Biochemist: The target is an inner membrane protein from Vibrio, with this sequence: MTKLLQRGAFLGFILTTAFLLYGLVNGAGCRYDLSVENAEHQKTFVTCYRGKVVVLHSLLNEQNELVSKWQVMARQMKFGKQVIYIIYDRNRIDGGSTNNLTDRYNEIFSGYNVLFYHVERLGDRVFIFENFPENNVIAGQLEGEMDLFAMVMR

The starting minibinder is: EDELEFLEEIFEALREAIKKDGFDDDDFGGFDSPDDLEDMLEEAKRQLDENDSQIKIIVKAFAEEFKQNPSVSKVQLAKVFLRIFKRFLGLQ

Structure prediction before any mutation:
């Protein structure tokens, strides 16, 4: 019993580590720009190069004037169509108010350091499904490559 | 209303594509047969009628894409919708 449990745990650790390393290497092959308009008066621009993700998220008012702008920085992992952002920095870089409901929504996301996205690409269009914290599908315009191994296997 | 019309249009396009070209597992990844696709259609319709907050968000996103980009293939859009909807169902 004890030897079998120890061997199973060691094998599980090795397989998990190899799986995570694959995701990091594959995600580090990114070189893309993504423009997303996910809600009225919100604009999101994403870049990924060498696994480093930078998200610029802008909140606009009814007159299309900038209310706030957020910068989020993350490391990308990717397994097929599953994209994972491991967030390590969030900064409000312009404007903002803690009393604005949408701006509070952005602050709520600051408590989550790992985000999971299912991504489907159709030409230059991309459809991003997120299940957490709420179900949502976001369309966007993507230019470039999202991972290492899909680009190689082309 | 527009959501239901969207579903019916893309699924009719999908049925015609399968009749013409046959069922290709690579094109419909994650689905074993045309019967699975029909089951997904019926499930999508049922959830649209009864669970507005969850499925309606997904269907609205694709309906808006369909309206804003009429040059996109209905069949290709249907495939993307089905893969995302299957993902949604697997997370329930």
């Amino acid at each position: 019993m004890t030897k079998l449990l120890q061997r199973g745990a060691f094998l599980g650790f090795i397989l998990t580590t190899a799986f995570l390393l694959y995701g990091l290497v594959n995600g580090a092959g990114c070189r893309y720009d993504l423009s997303v308009e996910n809600a009225e008066h919100q604009k999101t621009f994403v870049t990924c190069y060498r696994g480093k993700v930078v998200v610029l998220h802008s909140l606009l008012n009814e007159q299309n004037e900038l209310v706030s702008k957020w910068q989020v920085m993350a490391r990308q992992m990717k397994f097929g169509k599953q994209v994972i952002y491991i967030i390590y920095d969030r900064n409000r870089i312009d404007g903002g108010s803690t009393n604005n409901l949408t701006d509070r929504y952005n602050e709520i996301f600051s408590g989550y350091n790992v985000l999971f996205y299912h991504v489907e690409r159709l030409g230059d269009r991309v459809f991003i499904f997120e299940n957490f914290p709420e179900n949502n599908v976001i369309a966007g315009q993507l230019e470039g490559e999202m991972d290492l191994f899909a680009m190689v296997m082309r | 209303e527009d959501e239901l019309e969207f579903l019916e249009e893309i699924f009719e396009a999908l049925r015609e594509a399968i009749k013409k070209d046959g069922f290709d597992d690579d094109d419909f990844g994650g689905f074993d047969s045309p019967d699975d696709l029909e089951d997904m259609l019926e499930e999508a319709k049922r959830q649209l009628d009864e669970n507005d907050s969850q499925i309606k968000i997904i269907v609205k996103a694709f309906a808006e894409e369909f309206k804003q980009n009429p040059s996109v293939s209905k069949v290709q859009l249907a495939k993307v919708f089905l893969r995302i909807f299957k993902r949604f169902l697997g997370l329930q």

All structures and shifts in binding here are computed predictions, unconfirmed by measurement.

Hypothetically, would Q54G with A61V make this binder worse or better at binding the target?

Structural biologist: Better, by prediction, and the pair enters the running best. Both sit in helix 3. Glycine gives up a glancing contact with target N135, while valine rests on target V137 as alanine does. The larger side chain may fit more snugly, but neither change is tested alone.

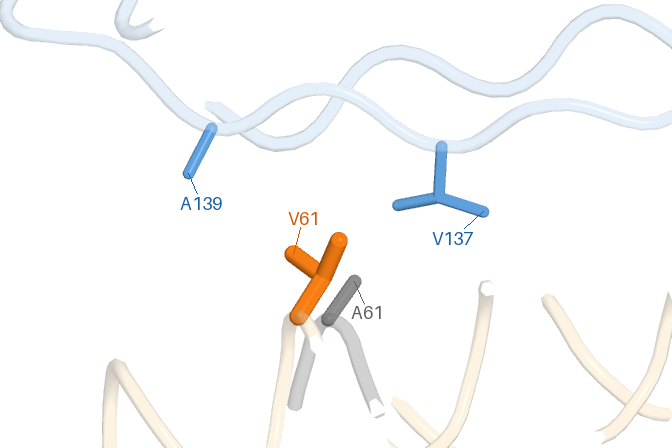
A61V beside target V137 and A139, with the old side chain gray, the new one orange and target residues blue. Dashes in these pictures mark polar contacts in a single prediction; the text follows the consensus of the predictions, so the two can differ.

Biochemist: If E65T and F88V go in, is the complex more or less stable?

Structural biologist: Less stable in the model, so both are dropped. In helix 3, T65 still touches target F127 but loses the salt bridge to target R125, which now hydrogen-bonds to binder N69. In helix 4, V88 keeps target F129 but loses N135, and binder R87 loses its hydrogen bond to target Q82. Either change could be responsible.

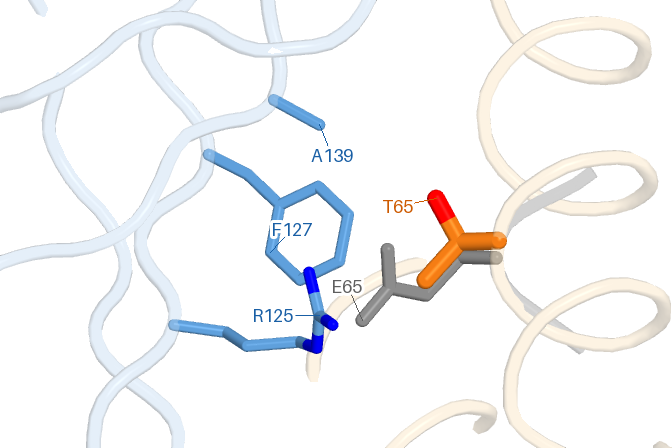
E65T beside target R125, F127 and A139.

Biochemist: Does I84D compromise recognition of the target?

Structural biologist: Yes, predicted recognition suffers badly, so isoleucine stays. From helix 4 it lies against target E120 and F129, whereas the variant cannot be placed reliably. Aspartate probably pays for burying a charge beside an aromatic ring and another acid.

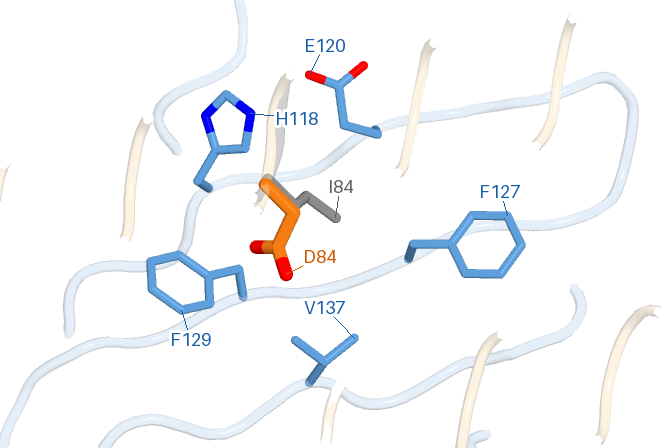
I84D, overlaid on the earlier pose, near target E120 and F129.

Biochemist: Would F62Y make binding worse or better?

Structural biologist: Far worse, as computed, and it is set aside. Binder F62, in helix 3, meets target F127, but tyrosine yields no trustworthy arrangement. Its added hydroxyl may lack room or a hydrogen-bonding partner.

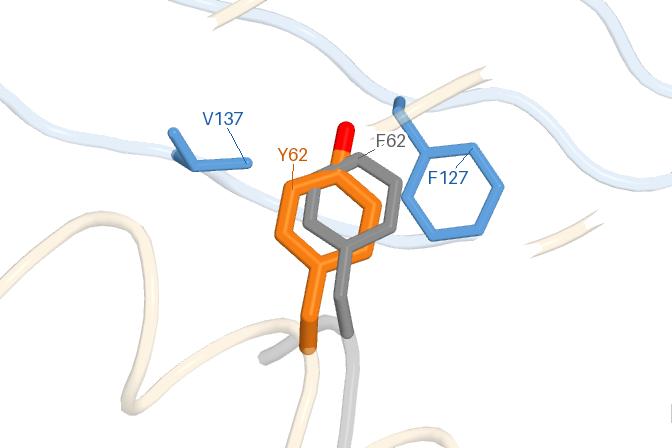
F62Y beside target F127 and V137.

Biochemist: With V80Y, would the complex be more or less stable?

Structural biologist: Much less stable, by prediction, so valine remains. It sits in helix 4 against target E120 and F127. No dependable pose emerges with tyrosine, which suggests that this space cannot take a large ring.

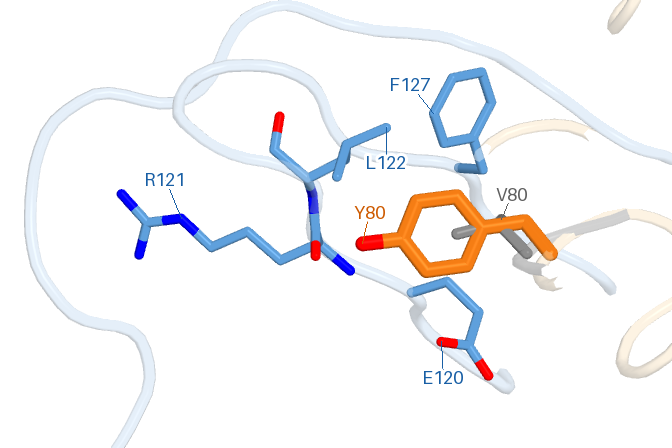
V80Y, overlaid on the earlier pose, near target E120, L122 and F127.

Biochemist: Do E65M, R87Y and F88Q together compromise recognition?

Structural biologist: Yes, severely in the model, and none is kept. M65 touches target R125 and F127 without the salt bridge. In helix 4, Y87 retains arginine's packing on target H118 and F129 and its hydrogen bond to Q82, but not the one to H118. Binder Q88 keeps target F129 and loses N135. New contacts form elsewhere, but perhaps cannot offset a lost charge pair and a polar group beside a ring.

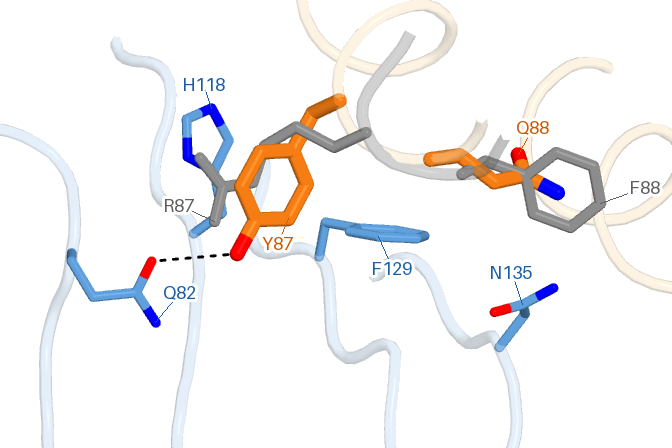
R87Y and F88Q beside target Q82, H118, F129 and N135.

Biochemist: Would I58W, V61I and L77A make the binder worse or better?

Structural biologist: Predicted binding is far worse, so the running best stands. Binder I58 and V61, in helix 3, cover target V137, while L77, in helix 4, meets target F127. The variant's placement is uncertain. Crowding at one patch and a cavity at the other are both plausible.

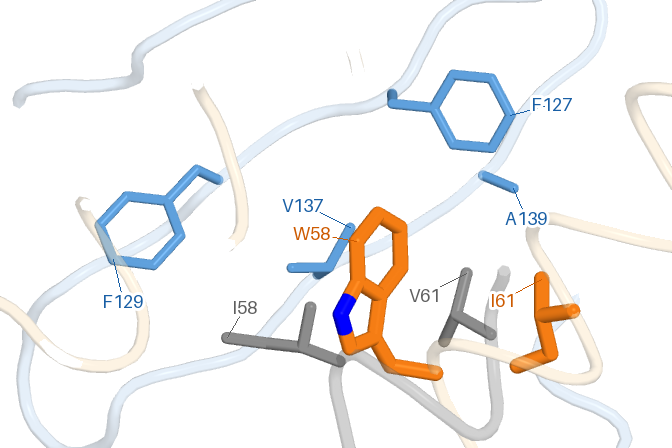
V61I and I58W near target F127, F129 and V137.

Biochemist: If F88I goes in alone, is the complex more or less stable?

Structural biologist: About equally stable, as modelled, and the running best is unchanged. Isoleucine reaches target F129 and N135 just as phenylalanine does, though binder R87 loses its hydrogen bond to target Q82. An aromatic ring seems unnecessary here.

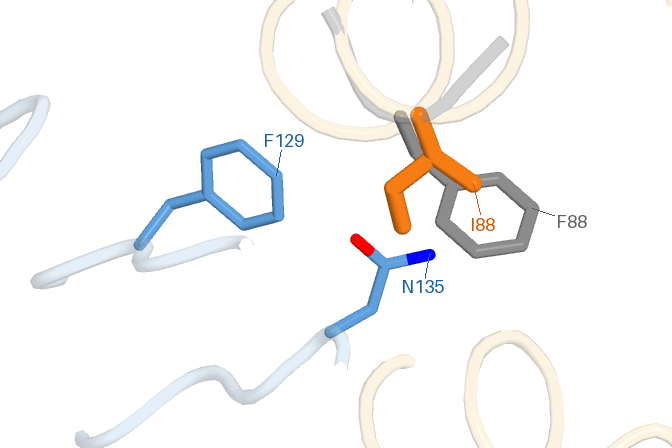
F88I beside target F129 and N135.

Biochemist: Do I57M, E65W and N69K compromise recognition?

Structural biologist: Yes, heavily by prediction, and all are discarded. Binder I57, in helix 3, only grazes target N135, N136 and V137, and the binder's loop residue N69 brushes target R125. The variant has no reliable pose, so the loss of binder E65's salt bridge is only a suspect.

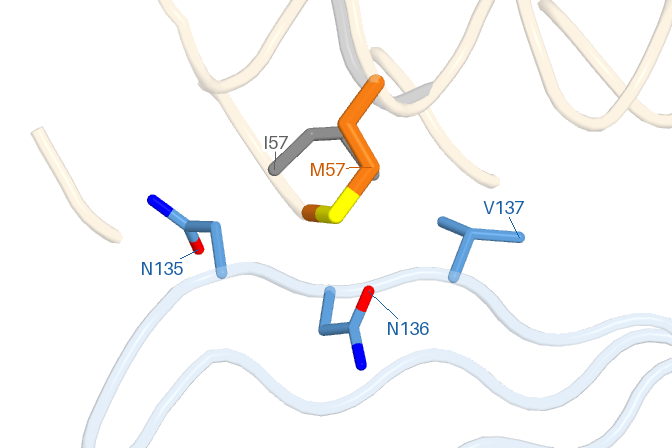
I57M, overlaid on the earlier pose, near target N135, N136 and V137.

Biochemist: Would E65P make binding worse or better?

Structural biologist: Far worse in the model, so glutamate stays. No convincing complex emerges. Proline cannot pair with target R125 as glutamate does, and, lacking a backbone amide hydrogen, may also distort helix 3.

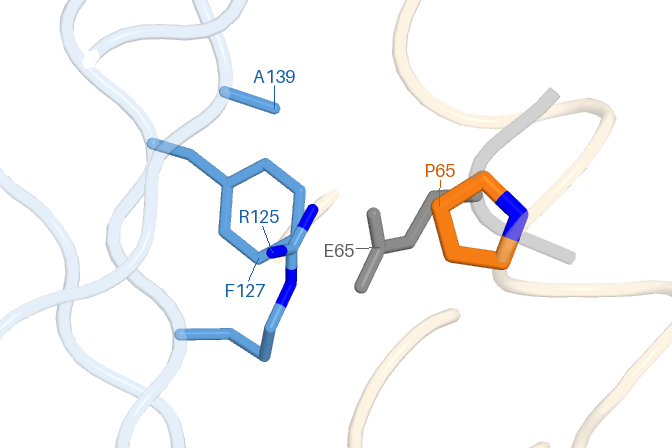
E65P, overlaid on the earlier pose, near target R125 and F127.

Biochemist: With N69G and I84M, is the complex more or less stable?

Structural biologist: Much less stable, as computed, and neither is retained. The docking is too uncertain to read contacts from. Glycine may loosen the binder's loop, and flexible methionine may fit against target E120 and F129 less well than branched isoleucine.

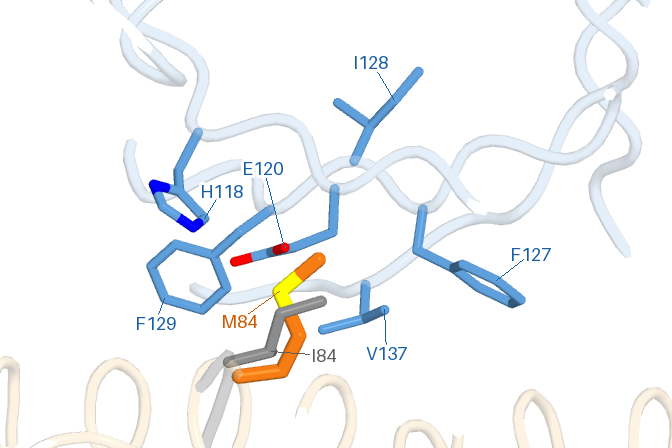
I84M near target E120, F127 and F129.

Biochemist: Does R87V compromise recognition?

Structural biologist: No, predicted recognition improves, and this step updates the running best. Valine gives up arginine's hydrogen bonds to target Q82 and H118 but still lies against H118 and F129. Binder V80 gains contact with target L122, and binder I84 with target F127. A compact nonpolar side chain may let helix 4 settle better, and exposed hydrogen bonds often add little because water competes for them.

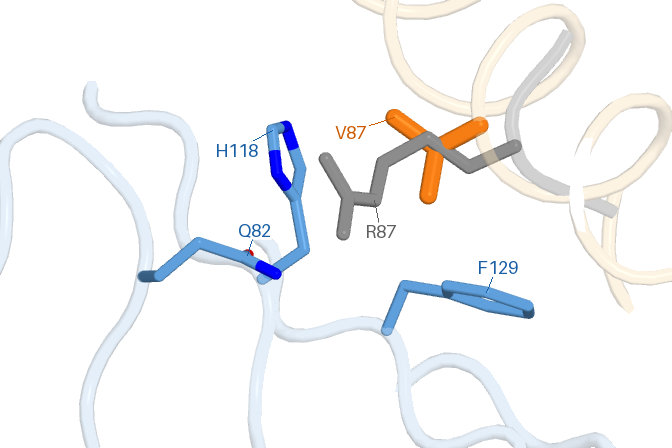
R87V beside target Q82, H118 and F129.

Biochemist: Would I58L, R83L and I84F make binding worse or better?

Structural biologist: Far worse, by prediction, so none carries forward. L58 keeps the contact with target V137. In helix 4, L83 escapes the like charge of target K81 and still touches E120, but forfeits that salt bridge. Binder F84 spreads onto target H118, I128 and V137, while binder V87 loses target H118. The ring's wider reach may reflect crowding, and the missing bridge may also matter.

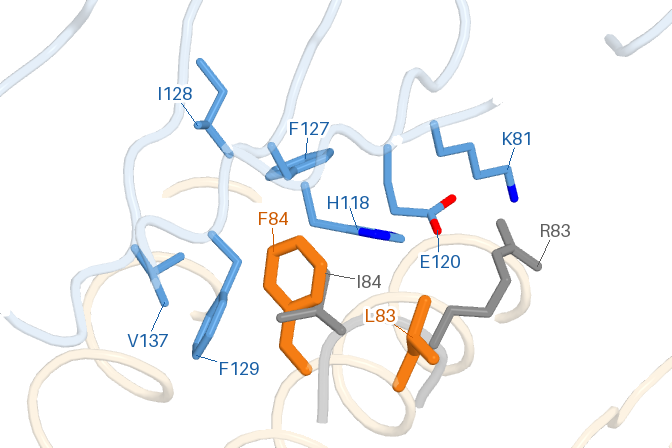
I84F and R83L near target K81, H118, E120 and F129.

Biochemist: If E65R goes in, is the complex more or less stable?

Structural biologist: Much less stable in the model, and it is dropped. The variant finds no credible pose. Swapping the acidic partner of target R125 for another arginine probably turns attraction into repulsion.

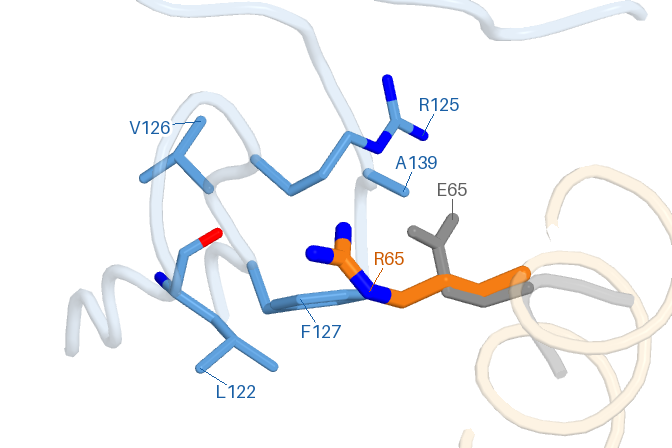
E65R, overlaid on the earlier pose, near target R125 and F127.

Biochemist: Do K79R and I84F compromise recognition?

Structural biologist: Yes, greatly, as computed, so the running best holds. Binder K79, in helix 4, has no lasting target contact, whereas I84 nestles against target E120, F127 and F129. The variant's contacts are unresolved. Bulky phenylalanine is the likelier cause, though it is not tested alone.

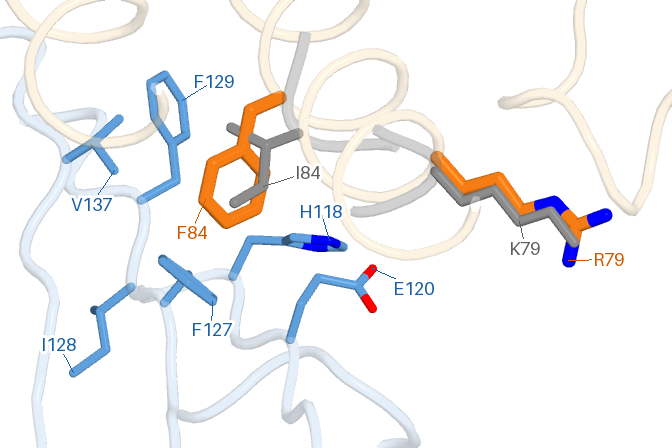
I84F and K79R, with target E120, F127 and F129.

Biochemist: Would E65K, V80S and F88Y make binding worse or better?

Structural biologist: Far worse, by prediction, and all are left behind. K65 trades target R125 and F127 for L122. Binder S80 loses target E120 and F127, keeping only L122, and binder Y88 keeps target F129 but swaps N135 for V137. The whole binder shifts, moving its I58 and V61 from target V137 to F127. Charge reversal and a smaller, polar side chain may remove anchors that hold it in register.

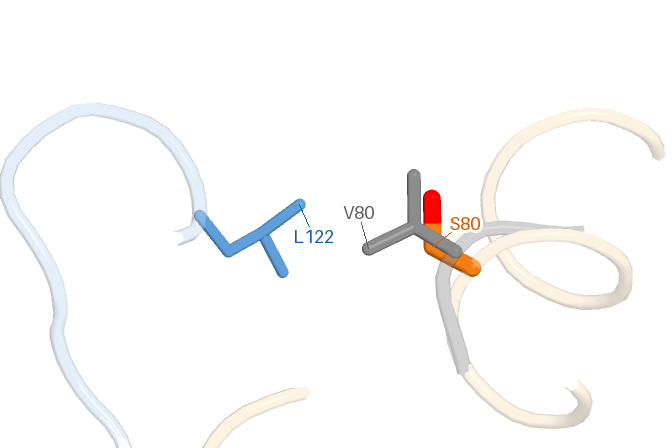
V80S beside target L122, with the old binder overlaid on the new pose.

Biochemist: With F62W, F88V and L91M, is the complex more or less stable?

Structural biologist: Much less stable, as modelled, so none is adopted. In the running best, F62 meets target F127, F88 meets target F129 and N135, and L91, in helix 4, meets target N131. The variant cannot be positioned with confidence. Tryptophan may crowd its site, as tyrosine might, but the other changes could contribute.

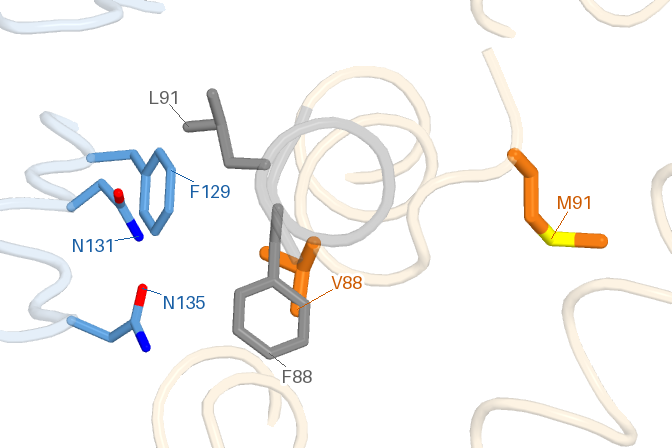
F88V and L91M, overlaid on the earlier pose, near target F129, N131 and N135.

Biochemist: Do I57K, Q76E and F88I compromise recognition?

Structural biologist: No, recognition is predicted to improve, and all three join the running best. K57 exchanges a contact with target N136 for a salt bridge to target E134. Binder E76, in helix 4, rests on target L122 as glutamine does, and binder I88 keeps target F129 but loses N135. Nearby packing rearranges, with binder I58 picking up target N135 and binder I84 trading target F127 for V137. The new bridge is an appealing explanation, since F88I alone is about neutral in an earlier step, but its effect is not isolated.

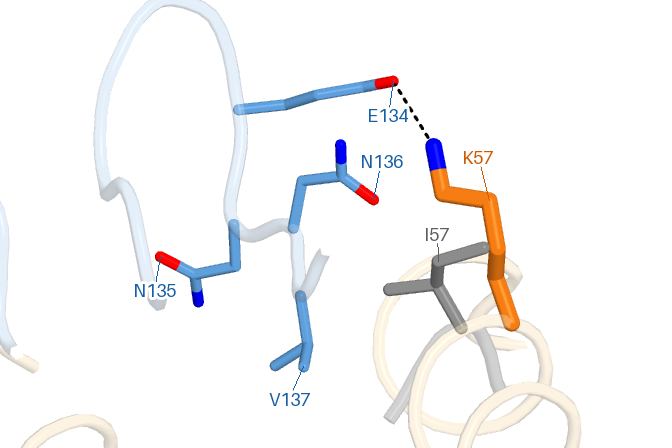
I57K beside target E134, N135, N136 and V137.

Biochemist: Which design is best overall?

Structural biologist: That one, with Q54G, I57K, A61V, Q76E, R87V and F88I. It is predicted to bind far better than the start, through a confidently modelled interface. Its sequence is: EDELEFLEEIFEALREAIKKDGFDDDDFGGFDSPDDLEDMLEEAKRQLDENDSGIKKIVKVFAEEFKQNPSVSKVELAKVFLRIFKVILGLQ

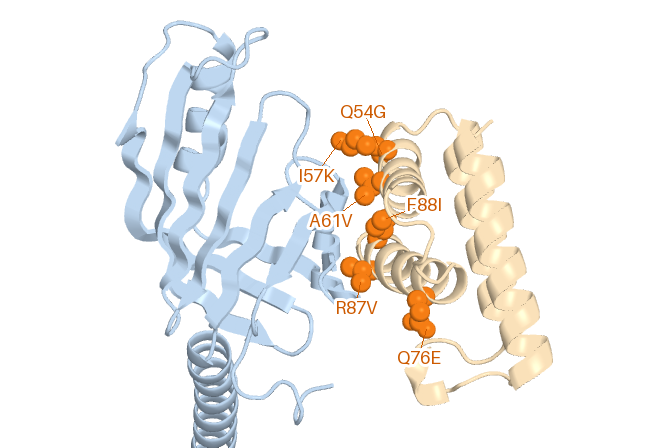
The final complex, with the target pale blue, the binder pale orange and side chains that differ from the start as orange spheres.

Biochemist: What does this target want from a binder?

Structural biologist: The predictions favor two helices laying closely fitted nonpolar side chains across the target's strands. Binder I58 and V61 cover target V137. Binder F62, L77 and V80 surround target F127, and binder I84, V87, I88 and L91 gather on target F129. Valine does better than arginine at binder position 87, while position 88 accepts isoleucine or phenylalanine.

Around that core, they favor complementary charges: binder E65 with target R125, binder R83 with target E120, and binder K57 with target E134. The first pair has the most support, since every variant replacing that glutamate fares worse. The other two positions change only in combinations.

The predictions argue against arginine or proline at binder position 65, tyrosine at 62 or 80, and aspartate at 84, with less direct evidence against methionine or phenylalanine there. They favor a core that fits closely, with charged partners at its rim, over one that simply carries more bulk.